Client: The target is the phosphatidylglycerol/phosphatidylinositol transfer protein from Agaricales: MKFTALFSLLSVAATVTAQNIALSFPTANATVTAGQNTTVQVSFPNSLTSVQHVSLVISLASCGQANECPSSAYETLGTPMYVGGFDPQYHESALPPYQNFSVQIPEGTAEGTNLLTVAHFMLLGASFVPILDFSNATVYATSA

The starting nanobody, numbered sequentially, is: EVQLVESGGGLVQAGGSLRLSCVASGITSRLLLMAWYRQPPGNERDWVATIFLDLTVYADSVKGRFTVSRDNAKNTLYLQMNSLEPEDTATYYCWDAVRRIWGQGTLVTVSS

Predicted complex (target, then binder):
């Protein structure tokens, strides 16, 4: 009888996916205006595992002329527009909890495609596993 | 390839201090989510402290006694441990949460 990798695959498959936050606003390719505020809505779906929300960063980075957005949001966040807590609440009974943030688009934001990134730091479970989760959307920046 | 190497562990009397270092090689970015964990003899690995950007968070058992810092120019994470107690005896590990890489650990023994 062979010792199959089935049990090993089940253990590896328990790896948590990076789907804990969702960026509901802005949607991809929404227009934002340099120097003006925009709403960023961040949802956190319920989970069977306990979570301590530690912090949230909302940032904006230029994608440049070739539409080459920063290679990974994990390594480069760009200009922070918000750094602080995250306290998602229920608003609609059928939807996951979320929090709205009013963030100012920096006045020096380059026109064209920018990458809006939300970085969510949390501690997961009884072992307080540090997790950094990301969600992003491309937005089109215009001058004021 | 990224590697994490901890150092600075050793034997210290209760009430003493140690400074642990974690040197990251192969890193090309700075603002990482890094953490310290510890594993007491015969026990599970416990979270100690985390640094994300300039934000630091500590376990209640070490708050006020331990301080995490980072030198981005040297790709080095530090853990300053003050007022050490025998219960702080453990192997201390650094962890890169973004890359999910552990160091090999450094042993800290606190004698009463």
């Amino acid at each position: 009888m062979k010792f199959t990798a089935l049990f090993s695959l089940l253990s590896v498959a328990a790896t948590v996916t990076a789907q804990n936050i969702a960026l509901s606003f802005p949607t991809a390719n929404a227009t934002v205006t340099a120097g003006q505020n925009t709403t960023v809505q961040v949802s956190f779906p319920n989970s069977l595992t306990s979570v301590q929300h530690v912090s949230l960063v909302i940032s904006l980075a230029s994608c440049g002329q070739a539409n080459e957005c920063p290679s990974s949001a994990y390594e480069t966040l760009g200009t922070p527009m918000y750094v602080g807590g995250f306290d998602p609440q229920y608003h609609e009974s059928a939807l996951p909890p979320y929090q709205n943030f009013s963030v100012q688009i920096p006045e020096g934001t380059a026109e064209g495609t920018n990458l809006l990134t939300v970085a969510h730091f949390m501690l997961l479970g009884a072992s307080f596993v540090p997790i950094l989760d990301f969600s992003n959307a491309t937005v089109y920046a215009t001058s004021a | 390839e990224v590697q994490l190497v901890e150092s600075g562990g050793g034997l210290v009397q209760a009430g003493g201090s140690l400074r642990l270092s974690c040197v990251a090689s192969g890193i090309t970015s700075r603002l990482l989510l890094m953490a310290w964990y510890r594993q007491p003899p015969g026990n599970e690995r416990d979270w100690v402290a985390t640094i994300f950007l300039d934000l630091t968070v500590y376990a209640d058992s070490v708050k006020g006694r331990f301080t995490v810092s980072r030198d981005n120019a040297k790709n080095t994470l530090y853990l300053q441990m003050n007022s050490l107690e025998p219960e702080d005896t453990a192997t201390y590990y650094c962890w890169d949460a973004v890359r999910r890489i552990w160091g090999q650990g450094t042993l800290v023994t606190v004698s009463s």

Consultant: All structures and binding outcomes here come from computational prediction rather than measurement.

Client: The first variant changes the binder's S to L at position 29, T to A at 50 and L to F at 55. What happens?

Consultant: Originally, S29 grazes target E75, while in CDR2, T50 meets target F121 and L55 meets target S55. Computed binding goes up sharply, making this the working design. The pose shifts: A50 adds target P130, F55 adds target V83 and F121, and L29 has no stable partner. Broader hydrophobic packing probably helps, though no mutation can be credited alone.

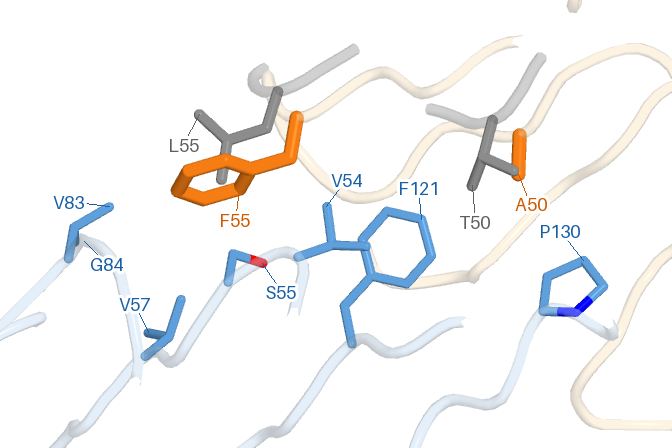
L to F at 55 and T to A at 50 near target V83, F121 and P130, with old side chains gray, new ones orange and target residues blue. These views use one predicted model apiece and draw its polar contacts as dashes; the description keeps to bonds found in a majority of the models.

Client: What about L to S at position 33 with F to M at 52?

Consultant: L33, in CDR1, touches target F121, P130, I131 and L132; F52 touches target A119, F121 and L132. The pair is predicted to be very damaging. No reliable pose emerges, but stripping bulk from a hydrophobic patch is a plausible cause.

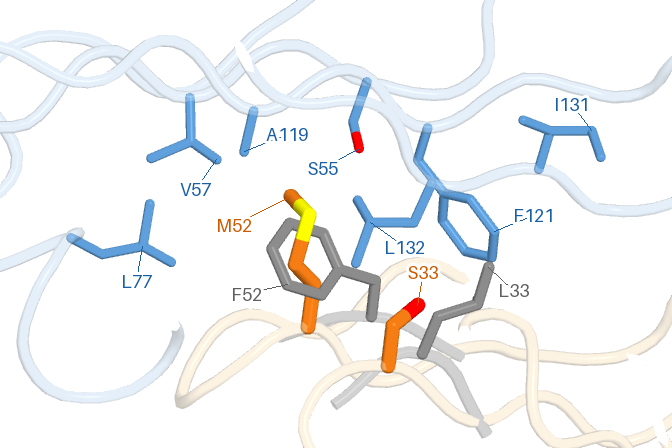
F to M at 52 and L to S at 33 near target F121 and L132.

Client: And L to G at position 29, L to A at 33 and F to V at 55?

Consultant: L29 has no lasting contact, L33 covers that same patch, and F55 meets target S55, V83 and F121. Computed binding goes down steeply. In a shifted pose, A33 keeps only target L132 and V55 just brushes target V54. Shrinking both probably leaves too little packing.

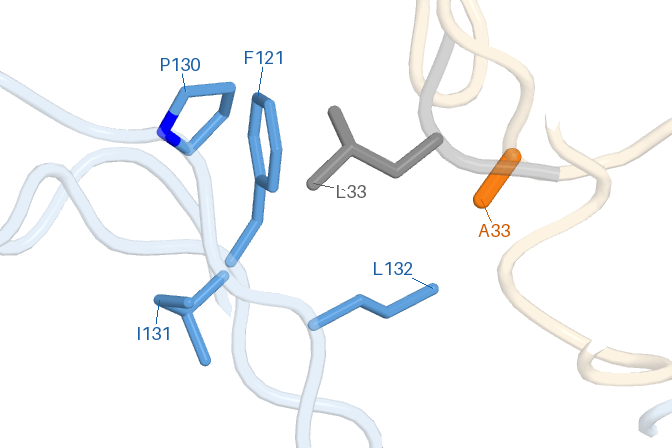
L to A at 33 near target F121, P130, I131 and L132.

Client: How do R to G at position 30 and V to E at 57 fare?

Consultant: R30 skims target E75, and binder V57 rests on target L123. This is predicted to improve binding and joins the working design. G30 makes no steady contact, while E57 meets target V54 as well as L123. Glutamate's longer carbon stem may supply the reach, although the mutations' effects cannot be separated.

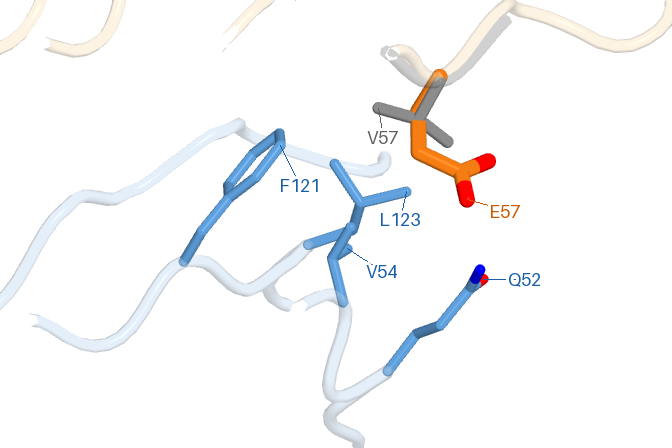
V to E at 57 near target V54 and L123.

Client: Suppose we change F to K at position 52 and F to T at 55?

Consultant: Both rings touch target F121; F52 also meets target V57 and L132, and F55 target S55 and V83. The mutations are expected to reduce affinity greatly. The pose is uncertain, but charged and polar replacements probably suit this largely nonpolar surface poorly.

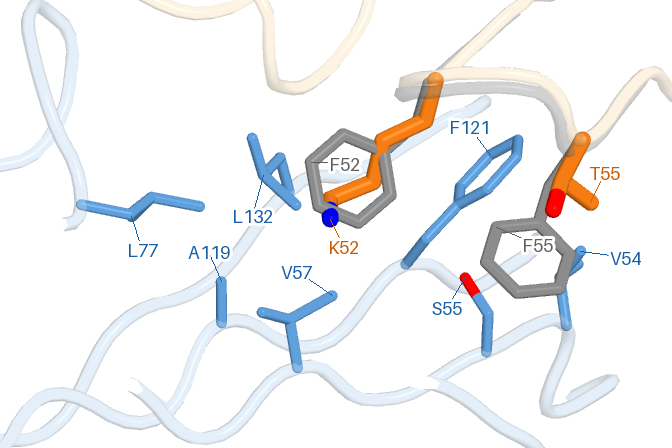
F to K at 52 and F to T at 55, overlaid on the earlier pose near target S55, V57 and F121.

Client: What of L to V at position 32 with A to G at 50?

Consultant: L32 lies against target Y74, L77 and L132, and A50 against target F121 and P130. This is predicted to impair binding severely, with no dependable placement. Both mutations remove carbon, which may leave gaps.

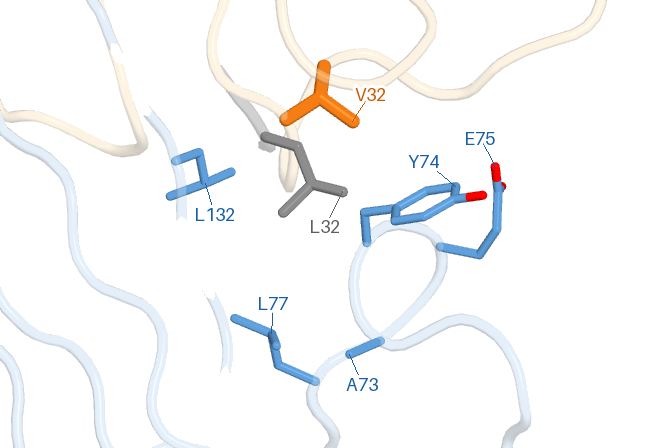
L to V at 32 near target Y74, L77 and L132.

Client: And L to F at position 32 with F to L at 52?

Consultant: L32 has those same partners, and F52 sits on target V57, F121 and L132. The swap is predicted to be highly damaging. There is no trustworthy pose to inspect, but since both residues remain hydrophobic, shape probably matters too.

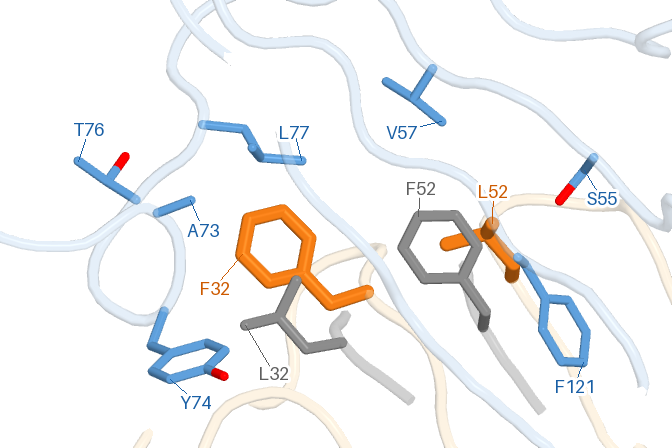
L to F at 32 and F to L at 52 near target Y74, L77 and F121.

Client: What follows from F to L at position 55 and V to I at 98?

Consultant: F55 covers target S55, V83 and F121, while V98, in CDR3, touches target Y74 and L132. Computed binding drops a long way. The binder cannot be placed with confidence, so contacts offer no explanation.

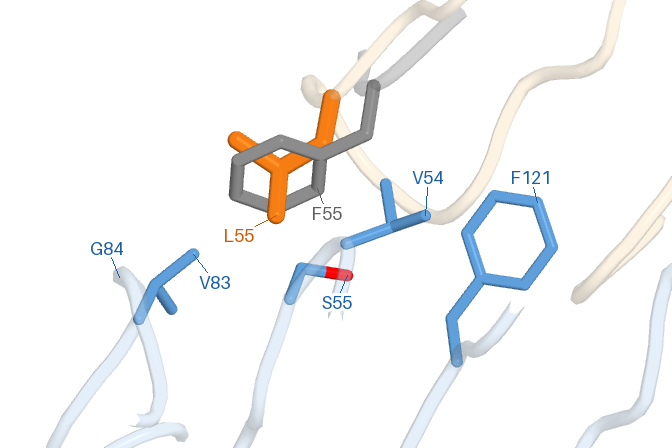
F to L at 55 near target S55, V83 and F121.

Client: How about L to A at position 33 with A to L at 97?

Consultant: L33 spans target F121, P130, I131 and L132, whereas A97 in CDR3 hardly reaches target P130. The pair is predicted to be advantageous and enters the working design. A33 retains only target L132, but L97 covers target P130, I131 and L132. Binder W47 gains hydrogen bonds to the backbone of target S127 and F128, and binder R99 forms a salt bridge with target E75. L97 seems to take over much of L33's role, compensation that the earlier A33 variant lacks.

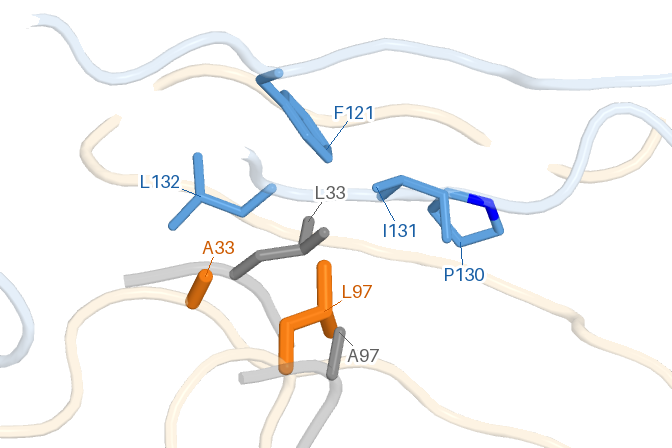
L to A at 33 and A to L at 97 near target P130, I131 and L132.

Client: Next, L to G at position 29, A to T at 50 and E to V at 57?

Consultant: L29 now touches target E75 and T76, A50 target F121 and P130, and E57 target V54 and L123. Expected affinity is much reduced. G29 only grazes target T76, binder T50 and V57 touch just target F121, and W47 loses both backbone bonds. The branched replacements may disturb how the binder sits.

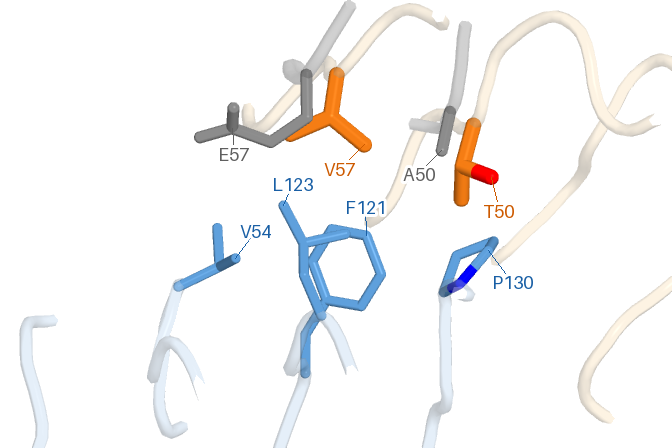
E to V at 57 and A to T at 50 near target F121, L123 and P130.

Client: What about L to G at position 29, F to V at 55 and R to K at 100?

Consultant: L29 meets target E75 and T76, F55 meets target S55, V83 and F121, and R100 has no regular partner. These mutations are predicted to be tolerated, with binding about level, and the working design stays. G29's contacts become faint, V55 keeps target F121, and K100 stays free. Binder F52 picks up target S55 and E57 adds target F121, perhaps compensating.

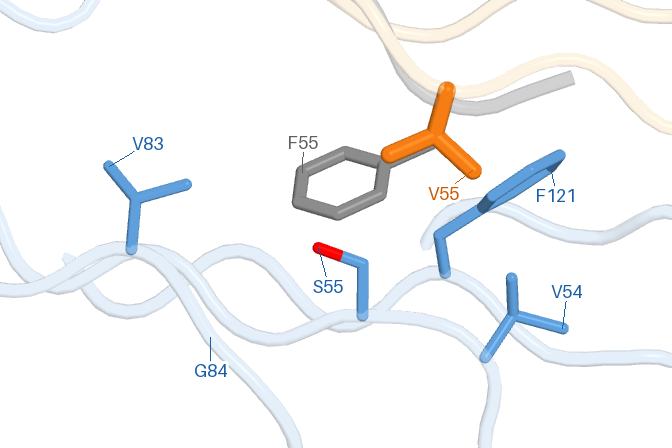
F to V at 55 near target S55, V83 and F121.

Client: And F to V at position 55 with L to A at 97?

Consultant: F55 starts with the same contacts, and L97 lies on target P130, I131 and L132. Here computed binding falls heavily. V55 keeps only target S55, A97 loses target L132, and W47's backbone bonds disappear. Since the previous variant tolerates V55, losing the leucine is the likelier cause.

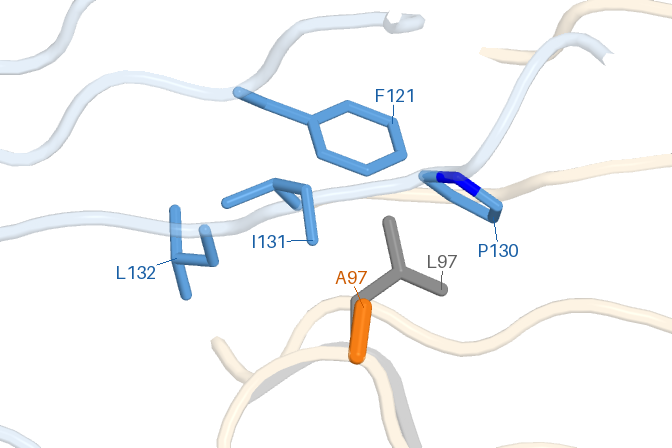
L to A at 97 near target P130, I131 and L132, with the old binder overlaid on the new pose.

Client: What do A to I at position 33 and R to Y at 99 do?

Consultant: A33 touches target L132, and R99 pairs with target E75. Together the mutations are predicted to impair binding greatly, leaving no credible pose. Tyrosine cannot form the salt bridge, and isoleucine might crowd binder L97; either could be responsible.

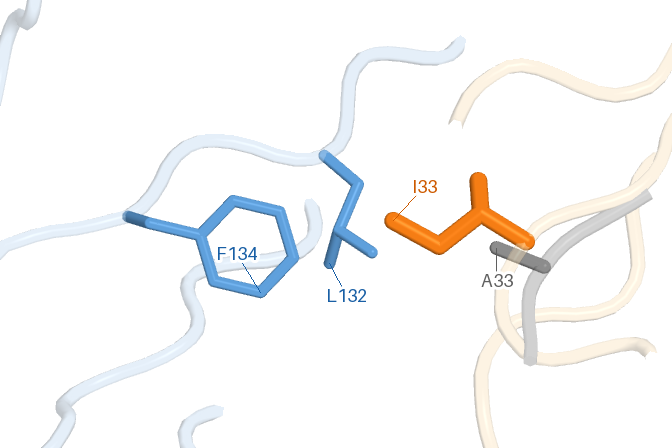
A to I at 33, overlaid on the earlier pose near target L132 and F134.

Client: How about L to V at position 29, F to Y at 55 and E to Q at 57?

Consultant: Their target partners are E75 and T76 for L29; S55, V83 and F121 for F55; and V54 and L123 for E57. Computed binding goes down. Y55 adds target V54 and Q57 adds target F121, but V29 loses target T76 and binder F52 loses target L77. These mixed changes do not clearly explain the decline.

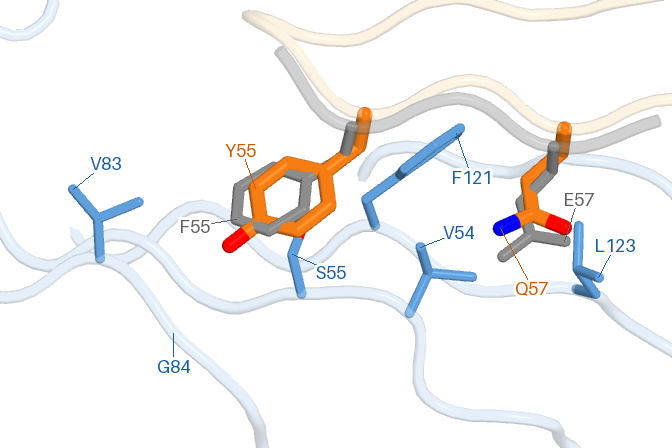
F to Y at 55 and E to Q at 57 near target V54, V83 and F121.

Client: And F to W at position 52 with E to I at 57?

Consultant: F52 contacts target V57, L77, F121 and L132, and E57 contacts target V54 and L123. This is expected to reduce affinity substantially. W52 trades target L77 for A119, and I57 adds target F121. Meanwhile A50 loses target F121 and L97 loses target L132, suggesting that the larger ring may unsettle nearby packing.

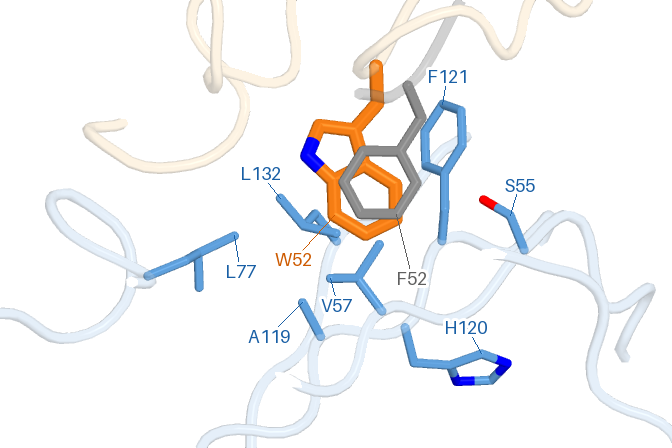
F to W at 52 near target L77, A119 and F121.

Client: What happens with F to M at position 52 and R to Y at 99?

Consultant: F52 occupies that same hydrophobic site, and R99 makes its salt bridge with target E75. The variant is predicted to be strongly damaging. The pose moves, M52 exchanges target L77 for S55 and A119, Y99 finds no stable partner, and W47's backbone bonds go. Losing the ring, the charge pair or both probably accounts for it.

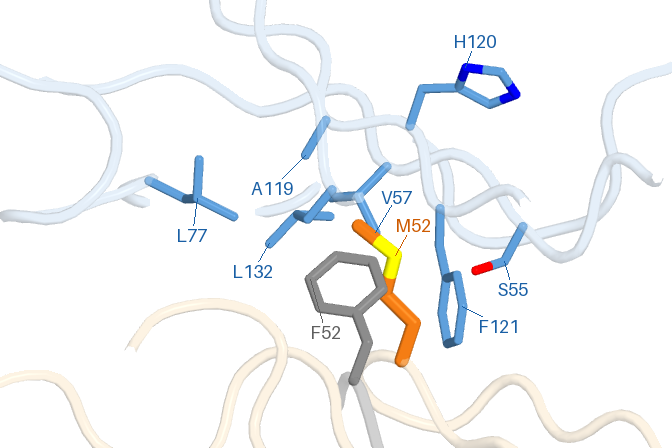
F to M at 52 near target S55, L77, A119 and F121.

Client: Which design comes out best overall?

Consultant: The working design carrying L29, G30, A33, A50, F55, E57 and L97, which is predicted to bind far better than the start: EVQLVESGGGLVQAGGSLRLSCVASGITLGLLAMAWYRQPPGNERDWVAAIFLDFTEYADSVKGRFTVSRDNAKNTLYLQMNSLEPEDTATYYCWDLVRRIWGQGTLVTVSS

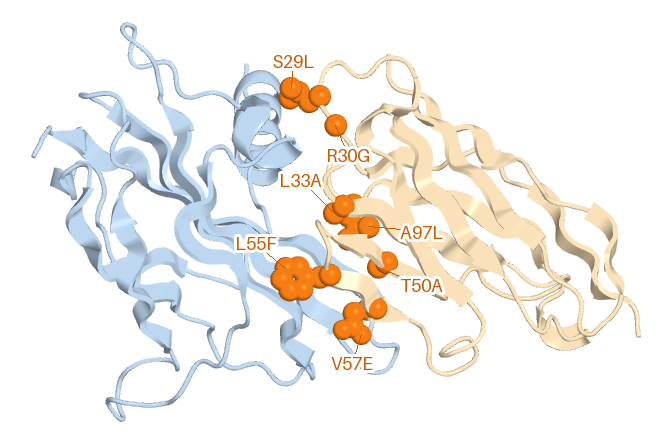
The final complex, with the target pale blue, the binder pale orange and side chains that differ from the start as orange spheres.

Client: So what does this target want from a binder?

Consultant: The predictions favor well-fitted hydrophobic cover over the target's strand residues F121, P130, I131 and L132. On the binder, that means phenylalanine at 52, a small alanine at 50, and leucine at 33 or 97, preferably L97 paired with A33. Around these, they favor L32 against target L77, E57 along target V54 and L123, framework W47 bonding to the backbone of target S127 and F128, and a positive R99 facing target E75. Phenylalanine suits position 55, though valine is tolerated in one combination.

They disfavor shrinking both 33 and 97, and every variant replacing L32, F52 or R99 has much lower computed binding, even with hydrophobic substitutes. Those mutations always come with others, so each position's importance remains an inference.